Client: A phenylalanine stands out on my target, a TIGR01841 family phasin from a Gammaproteobacteria bacterium: it sits in an early helix, between a glutamine and an aspartate, next to the binder.

The target's sequence is MKSNQFDFTKMFQQFDLQEMTKKMQEAFNFDFSAINEAQSKNLEVMMSTNKAFADGAQAVLEKQAEMFQAAMKEASTAASELAGSGSPQEVATKQAELMKVAYETALKNIAEISEMAKKTQDEVSEKISARIAESMQELKDSMAKIS

My starting design, a 94-residue minibinder, is SSSSSSKSGKGLSKKERKKMKAKIIILLILSVEINLFLLKHQVSLAGGNADPNVIEAAEEAAALMKEINSGPHTLKEAKKMKKKFKKIKKKVKN

The predicted pose of the binder on its target:
């Protein structure tokens, strides 16, 4: 059920009118090769952008793991510093300072993750826009040849 | 330019050849436009944050492509599919 809604490799289908293509080639001497090439390039861009999304997602996961490991190291250091404190007031003050630093670090990490994701989205969107413009021109040129 | 070849179209009248040509052109253009529509919305759909209207339109466009590939069609059916895709595109703003 859930695997078929967003399977982009299955959403792209090349034009497949094998019987009609054969009859049109015989009757009109029309070569579909330019249209097939354009569709193949569109599929290549679809697959390339899927790979770019996967690579970008992997990079984000790796960065998040690094951030988590750094946060655990900082928490361990904070626990050691608190264990050495003498008065309840000193512990409370130090806890508040450590919480402030952790909050600021979390905000910085969120910003870094957001920028990584934006870079991937921008690169992919640029590639898609360029291919769409090329495809439209190729289609217009091919249709002019059918006259 | 190919008027002398009208007899080489075995069993097809000039009128039938014209209808067959028109049908194939409509289906070719439609198939390319459907795939470009899906490509255009790939980023939104891949992210899972797509507007429900975009999700619905993409599903309908993919189903229309399956219909195009599922068998022979008449010229009337090809024109109907073209109108259907036009309605699908209207569900989303580019």
């Amino acid at each position: 059920m859930k695997s078929n809604q967003f399977d982009f490799t299955k959403m792209f289908q090349q034009f497949d009118l094998q019987e009609m293509t054969k009859k049109m080639q015989e009757a009109f001497n029309f070569d579909f090769s330019a249209i097939n090439e354009a569709q193949s390039k569109n599929l290549e861009v679809m697959m390339s952008t899927n790979k770019a999304f996967a690579d970008g997602a992997q990079a984000v996961l790796e960065k998040q793991a690094e951030m988590f490991q750094a946060a655990m190291k900082e928490a361990s250091t904070a626990a050691s510093e608190l264990a050495g404190s003498g008065s309840p007031q000193e512990v409370a003050t130090k806890q508040a300072e450590l919480m402030k630093v952790a909050y600021e670090t979390a905000l910085k990490n969120i910003a870094e993750i957001s920028e990584m994701a934006k870079k991937t989205q921008d690169e992919v969107s640029e590639k898609i826009s360029a291919r769409i413009a090329e495809s439209m021109q190729e289609l217009k040129d091919s249709m002019a040849k059918i006259s | 330019s190919s008027s002398s070849s009208s007899k080489s179209g075995k069993g097809l009248s000039k009128k039938e050849r014209k209808k067959m040509k028109a049908k194939i052109i409509i289906l070719l253009i439609l198939s390319v436009e459907i795939n470009l529509f899906l490509l255009k919305h790939q980023v939104s759909l891949a992210g899972g944050n797509a507007d429900p209207n975009v999700i619905e339109a993409a599903e309908e466009a993919a189903a229309l492509m399956k219909e195009i590939n599922s068998g022979p069609h008449t010229l009337k059916e090809a024109k109907k599919m073209k109108k259907k895709f036009k309605k699908i595109k209207k569900k989303v703003k580019n």

Consultant: That is the target's Phe15. All structures and binding effects here are inferred by computation, not observed. Each variant is compared with the template, meaning the best design so far.

Client: Binder Ala46, in the first helix, touches target Phe53. Would Ala46Gln likely compromise the binder's hold?

Consultant: Unlikely; the predicted hold tightens, and this becomes the template. Glutamine keeps Phe53, reaches target Phe8 and hydrogen-bonds to target Asn50. Its length and amide tip probably suit this mixed aromatic and polar patch.

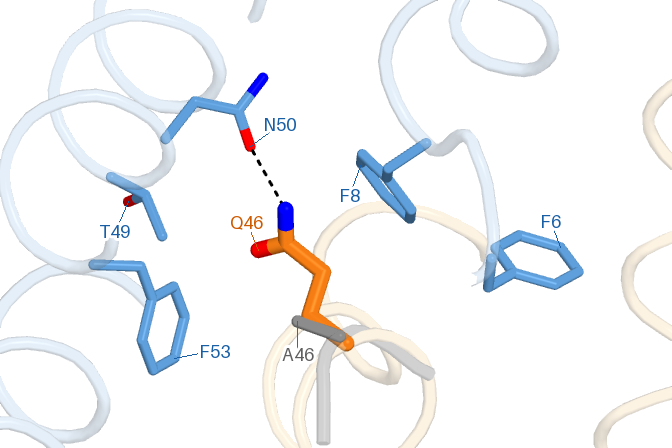
Ala46Gln near target Phe8, Asn50 and Phe53, with the old side chain gray, the new one orange and target residues blue. Dashes in these pictures mark polar contacts in a single prediction; the text counts only contacts that most of the models share.

Client: Binder Gln42 touches target Phe8, Met46 and Thr49 and hydrogen-bonds to Met46's backbone, while binder Leu45 meets target Phe6 and Phe8. Rate Gln42Pro with Leu45Phe.

Consultant: Very harmful, most likely. No reliable pose emerges. Proline cannot donate that hydrogen bond and tends to break helices, though either swap could be responsible.

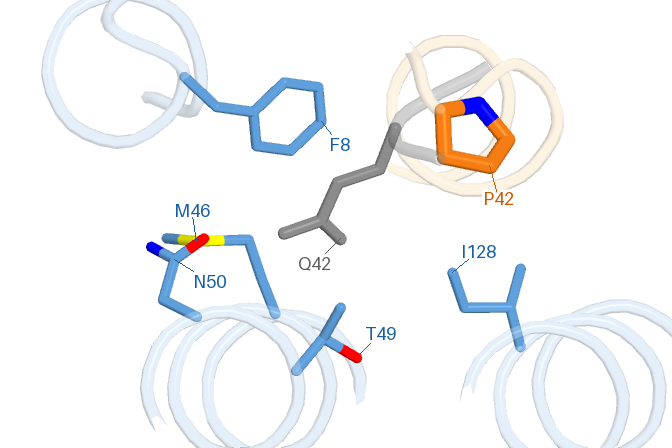
Gln42Pro laid onto the earlier pose, near target Phe8, Met46 and Thr49.

Client: From those same contacts, how do Gln42Ala and Leu45Phe affect the thermodynamic favourability of binding?

Consultant: It is predicted to fall sharply, again without a dependable pose. Alanine suits helices, so proline's backbone strain cannot explain both results. Losing the glutamine, adding the ring, or both may be at fault.

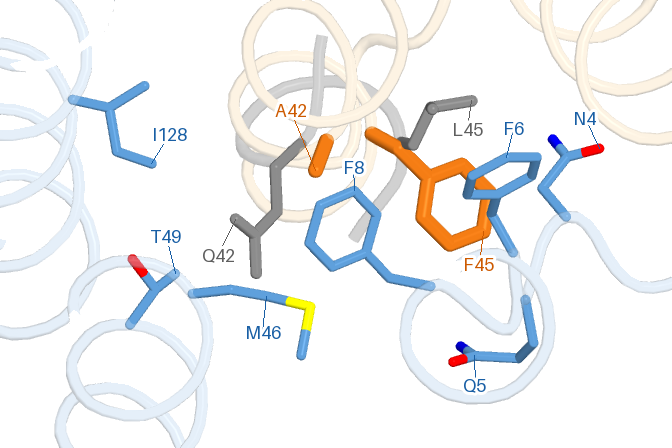
Gln42Ala and Leu45Phe near target Phe6, Phe8, Met46 and Thr49.

Client: Binder Asn69, in the second helix, hydrogen-bonds to the backbone of target Gln14. Does Asn69Phe leave binding better or worse?

Consultant: Far worse in the prediction, which cannot place the binder with confidence. A phenyl ring offers no donor to that backbone, which plausibly matters.

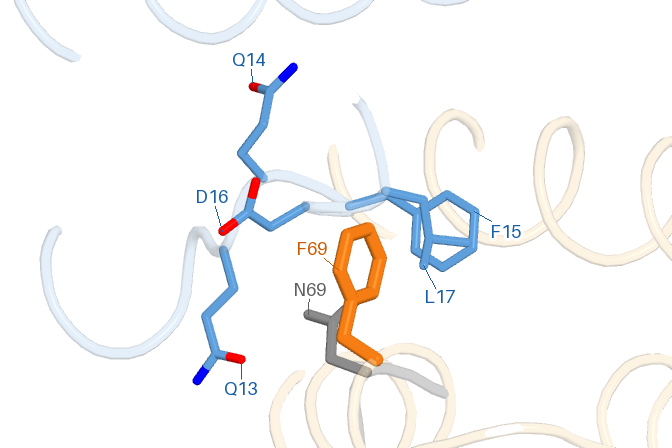
Asn69Phe laid onto the earlier pose, beside target Gln13, Gln14 and Asp16.

Client: At that same Gln14 contact, does Asn69Ser weaken binding?

Consultant: Yes, predicted binding weakens. Serine still hydrogen-bonds to the Gln14 backbone, so the contacts don't really explain the drop. Merely having a donor here seems insufficient.

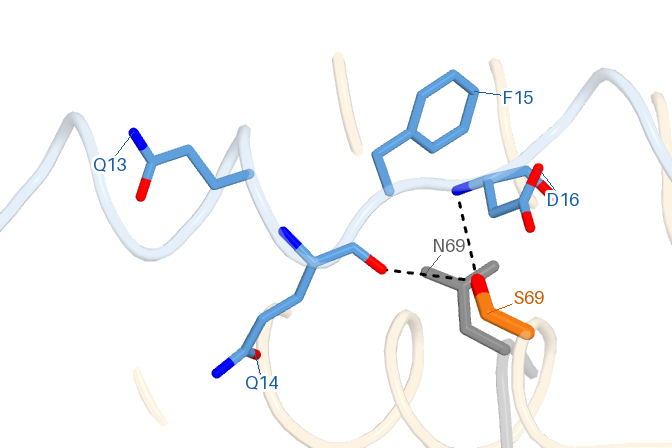
Asn69Ser beside target Gln13, Gln14, Phe15 and Asp16.

Client: Binder Val43, in the first helix, rests against target Phe53. Does Val43Trp reduce affinity?

Consultant: Yes, it reduces predicted affinity. Tryptophan touches target Phe53, Thr120, Gln121 and Val124, but binder Gln46 loses Phe53. The large ring may crowd its neighbour, so extra contact need not help.

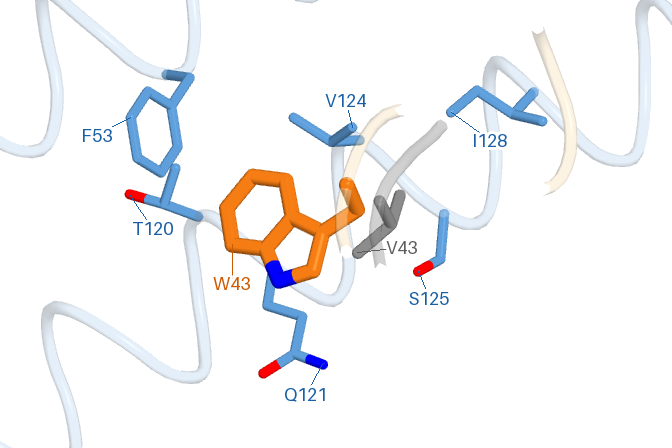
Val43Trp among target Phe53, Thr120, Gln121 and Val124.

Client: The template still has Asn69 bonded to target Gln14's backbone. Would Asn69Lys likely compromise the hold?

Consultant: Unlikely; the modelled hold tightens, and Lys69 joins Gln46 in the template. Lysine lies against Gln14 and hydrogen-bonds to the backbones of target Gln14 and Asp16. A long, flexible donor probably spans this stretch better than asparagine or serine, and its positive charge may suit the nearby aspartate.

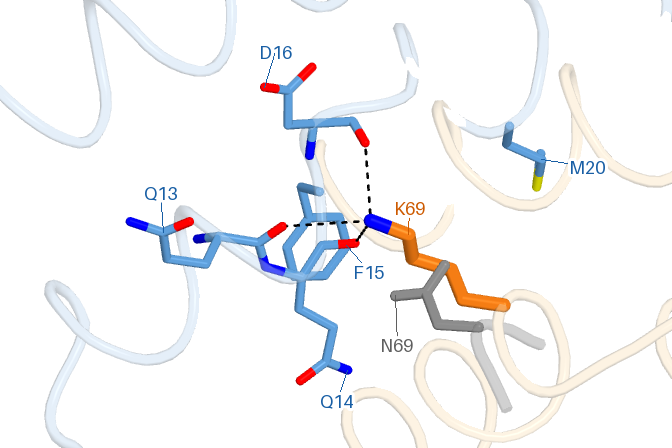
Asn69Lys beside target Gln14, Phe15 and Asp16.

Client: Binder Val43 now touches target Phe53 and Gln121. How would you rate Val43Pro?

Consultant: Harmful, most likely. Proline contacts target Phe53, Val124 and Ile128, while farther along the helix binder Leu28 loses target Ile35. Proline lacks the backbone hydrogen a helix needs and may distort this one.

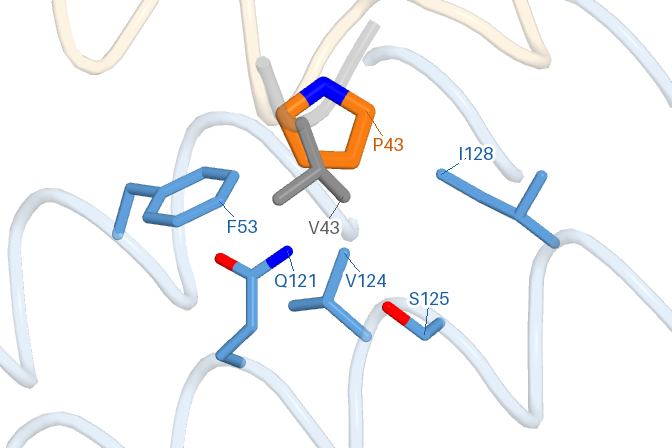
Val43Pro near target Phe53, Val124 and Ile128.

Client: Binder Val32, midway along the first helix, touches target Gln39 and Leu139. What does Val32Asn do to the favourability of binding?

Consultant: The computed favourability drops steeply. Asparagine trades those contacts for hydrogen bonds to target Asn42 and Ser135. These probably fail to repay the cost of taking an amide out of water and giving up nonpolar contact with Leu139.

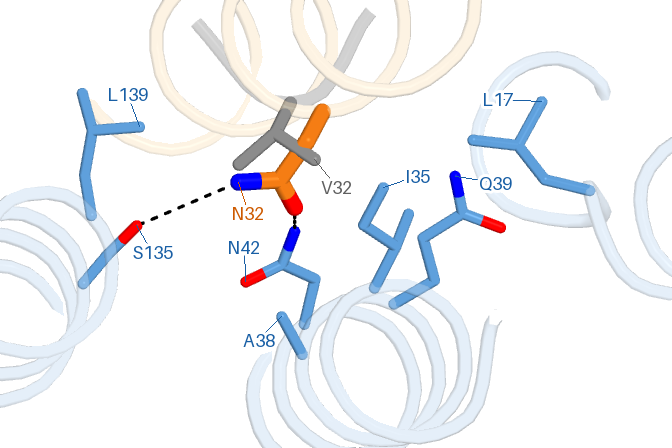
Val32Asn among target Gln39, Asn42, Ser135 and Leu139.

Client: One turn on, binder Leu36 lies against target Ile132 and Ser135. Is binding better or worse with Leu36Gln?

Consultant: Much worse, as modelled, with no trustworthy pose. Glutamine is similar in size, which suggests that the surface around Ile132 needs leucine's hydrophobic character.

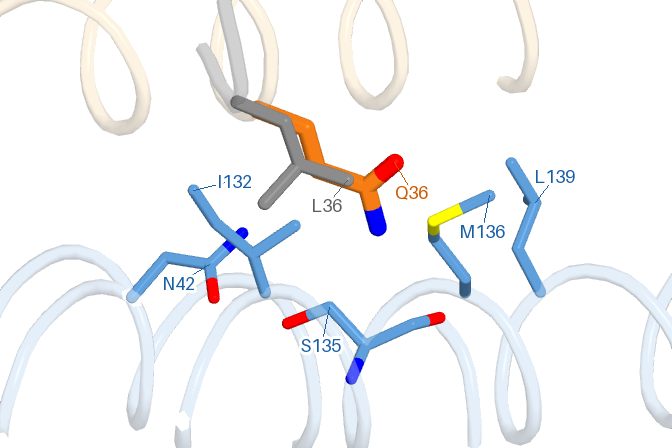
Leu36Gln near target Ile132, Ser135 and Met136.

Client: Binder Ser31, also in the first helix, touches target Leu17. Does Ser31Leu weaken binding?

Consultant: Yes, it is expected to weaken it greatly, and the binder's placement becomes uncertain. Pairing leucines sounds attractive, but there may be room only for a small residue, or a need for the hydroxyl.

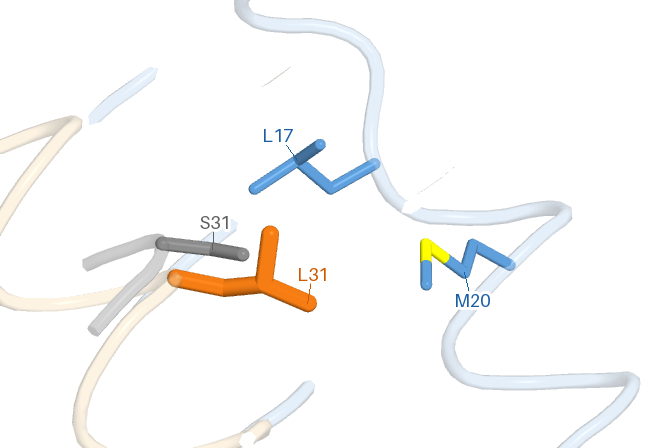
Ser31Leu near target Leu17 and Met20.

Client: Binder Gln42 still meets target Phe8, Thr49 and Met46, with its backbone bond, and Val43 meets Phe53 and Gln121. Do Gln42Ile and Val43Phe together reduce affinity?

Consultant: Yes, predicted affinity falls a long way, and no convincing pose appears. Isoleucine cannot make glutamine's hydrogen bond, and phenylalanine may crowd the site as tryptophan seems to. Their effects cannot be separated.

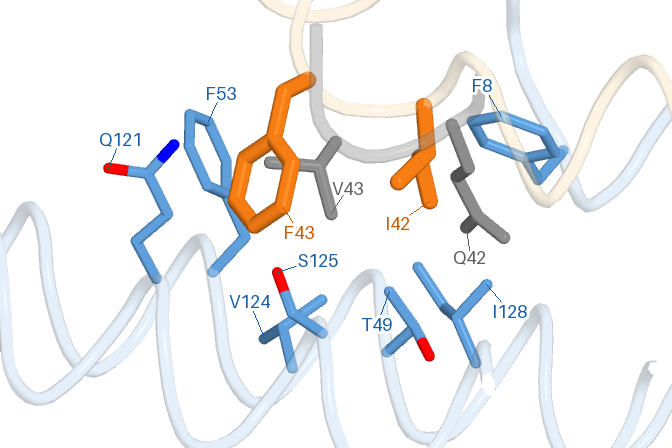
Gln42Ile and Val43Phe near target Phe8, Thr49, Phe53 and Gln121.

Client: Binder Leu28, in the first helix, sits among target Leu17, Met20, Thr21, Phe32 and Ile35. Would Leu28Lys likely compromise the hold?

Consultant: Yes, severely, according to the prediction. The pose shifts, and lysine gives up that cluster for a hydrogen bond to Thr21. A charged tip is probably costly in such an oily pocket.

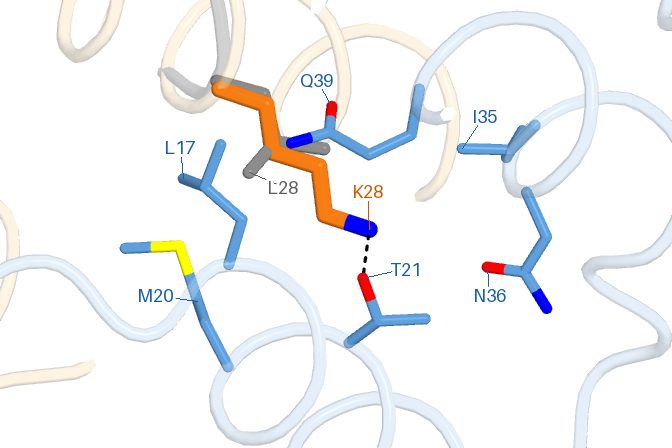
Leu28Lys, with the old binder laid onto the new pose, near target Leu17, Met20, Thr21 and Ile35.

Client: In the same helix, binder Leu38 touches target Met11 and Phe15, while Gln46 touches Phe8 and Phe53 and bonds to Asn50. Rate Leu38Phe with Gln46Tyr.

Consultant: Strongly harmful, most likely. The new phenylalanine meets target Phe6, Phe8 and Met11 but leaves Phe15. Tyrosine keeps Phe53 and bonds to target Met1's backbone, losing Phe8 and Asn50. The rings may rearrange the target's N-terminal segment, though neither can be blamed individually.

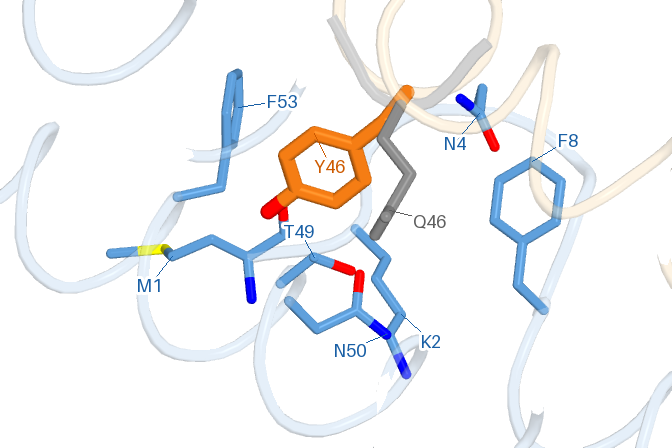
Gln46Tyr near target Met1, Phe8, Asn50 and Phe53.

Client: With binder Val43 against target Phe53 and Gln121, how does Val43Ser affect the favourability of binding?

Consultant: It goes down heavily in the prediction. Serine keeps only Phe53. Taken with tryptophan and proline, this suggests the position prefers a compact nonpolar side chain on an undistorted helix.

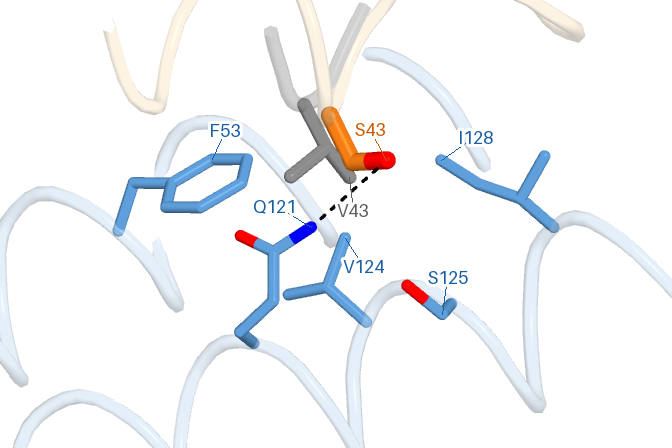
Val43Ser near target Phe53, Gln121 and Val124.

Client: In the first helix, binder Ile24 touches target Met24 and Phe32, and binder Asn35 touches target Phe15 and Gln39. Do Ile24Ala and Asn35Gln leave binding better or worse?

Consultant: Better, as computed, and both enter the template. Alanine keeps its predecessor's partners and adds target Phe28. Glutamine hydrogen-bonds to the backbones of Phe15 and Gln39 and to target Asn42, while binder Ser31 gains a bond to Gln39. Longer reach at 35 and a closer fit at 24 could both help, so the credit stays with the pair.

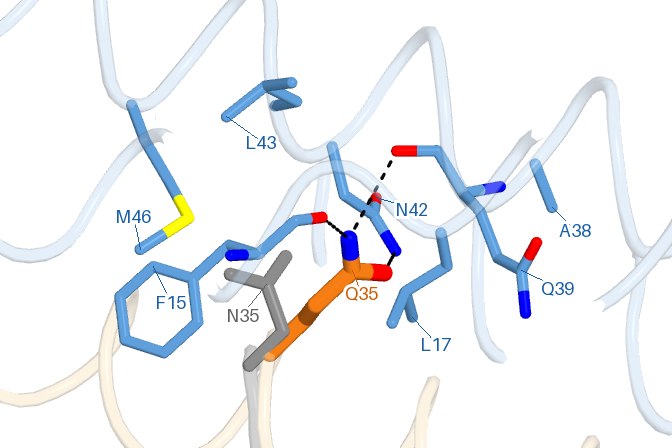
Asn35Gln among target Phe15, Gln39 and Asn42.

Client: Binder Leu28 now contacts target Thr21, Met24, Phe32 and Ile35, and Val43 contacts Phe53, Gln121 and Ser125. Does Leu28Asn with Val43Ala weaken binding?

Consultant: Yes, modelled binding is weaker. Asparagine bonds to Thr21 and keeps Ile35 but loses Met24 and Phe32, while alanine retains only Phe53. Both shed nonpolar surface, and either may account for the decline.

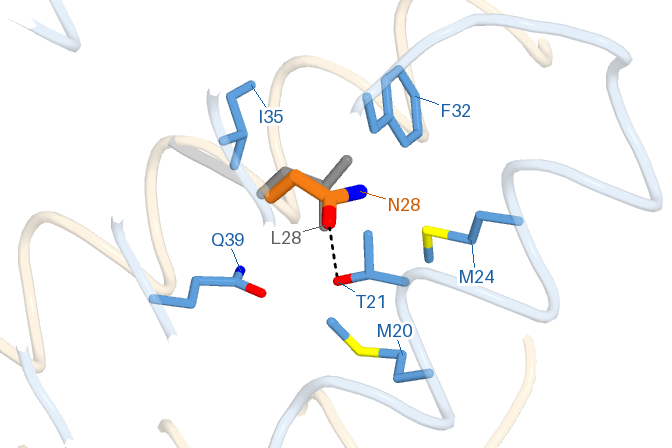
Leu28Asn near target Thr21, Met24, Phe32 and Ile35.

Client: Binder Gln35 hydrogen-bonds to target Asn42 and the backbones of Phe15 and Gln39. Does Gln35Ala reduce affinity?

Consultant: Yes, it lowers the expected affinity. The binder adopts a different pose, where alanine only grazes target Ile132 and Met136. Glutamine's bonds probably help fix the binder's position, although this comparison doesn't show how much it improves on asparagine.

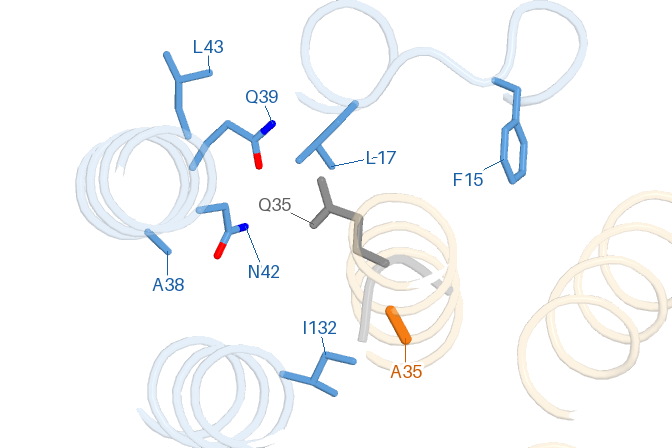
Gln35Ala near target Phe15, Gln39, Asn42 and Ile132.

Client: Which design comes out best overall?

Consultant: The one carrying Ile24Ala, Asn35Gln, Ala46Gln and Asn69Lys. It is predicted to bind far better than the starting design, with a confidently modelled interface.

Its sequence is SSSSSSKSGKGLSKKERKKMKAKAIILLILSVEIQLFLLKHQVSLQGGNADPNVIEAAEEAAALMKEIKSGPHTLKEAKKMKKKFKKIKKKVKN

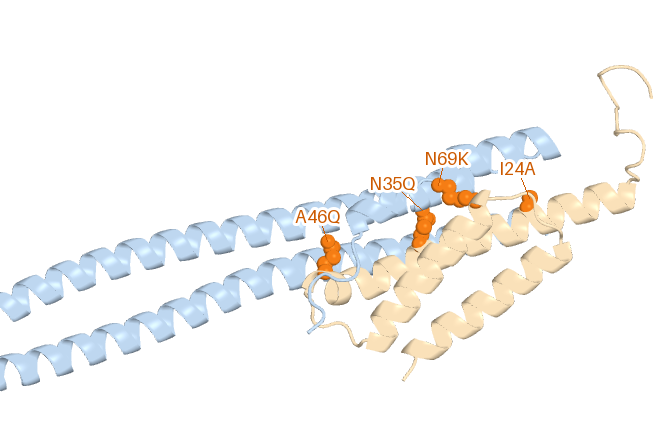
The whole final complex, with the target pale blue, the binder pale orange and side chains that differ from the start as orange spheres.

Client: So what does this target want from a binder?

Consultant: The predictions favour a hydrophobic face along the first helix: binder Leu28 among target Met24, Phe32 and Ile35, Val32 against Leu139, Leu36 against Ile132, and a compact Val43 beside Phe53. Binder Leu38, Leu39 and Leu45 extend that face, though none is varied alone.

They also favour long hydrogen-bond donors where the target offers backbone or amide partners: binder Gln35 toward target Phe15, Gln39 and Asn42, Gln46 toward Asn50, and Lys69, on the second helix, toward the backbone from Gln13 to Asp16. Binder Gln42, bonded to target Met46's backbone, looks worth keeping, though it only changes in paired swaps. A small serine suits binder position 31, and alanine is accommodated at 24 alongside Gln35.

On the same predictions, avoid polar or charged residues at binder positions 28, 32, 36 and 43, proline within the first helix, and extra bulk at 31 or 43. Every variant that introduces an aromatic ring fares worse, despite the target's many phenylalanines, and a new hydrogen bond appears to be a poor trade for lost hydrophobic contact.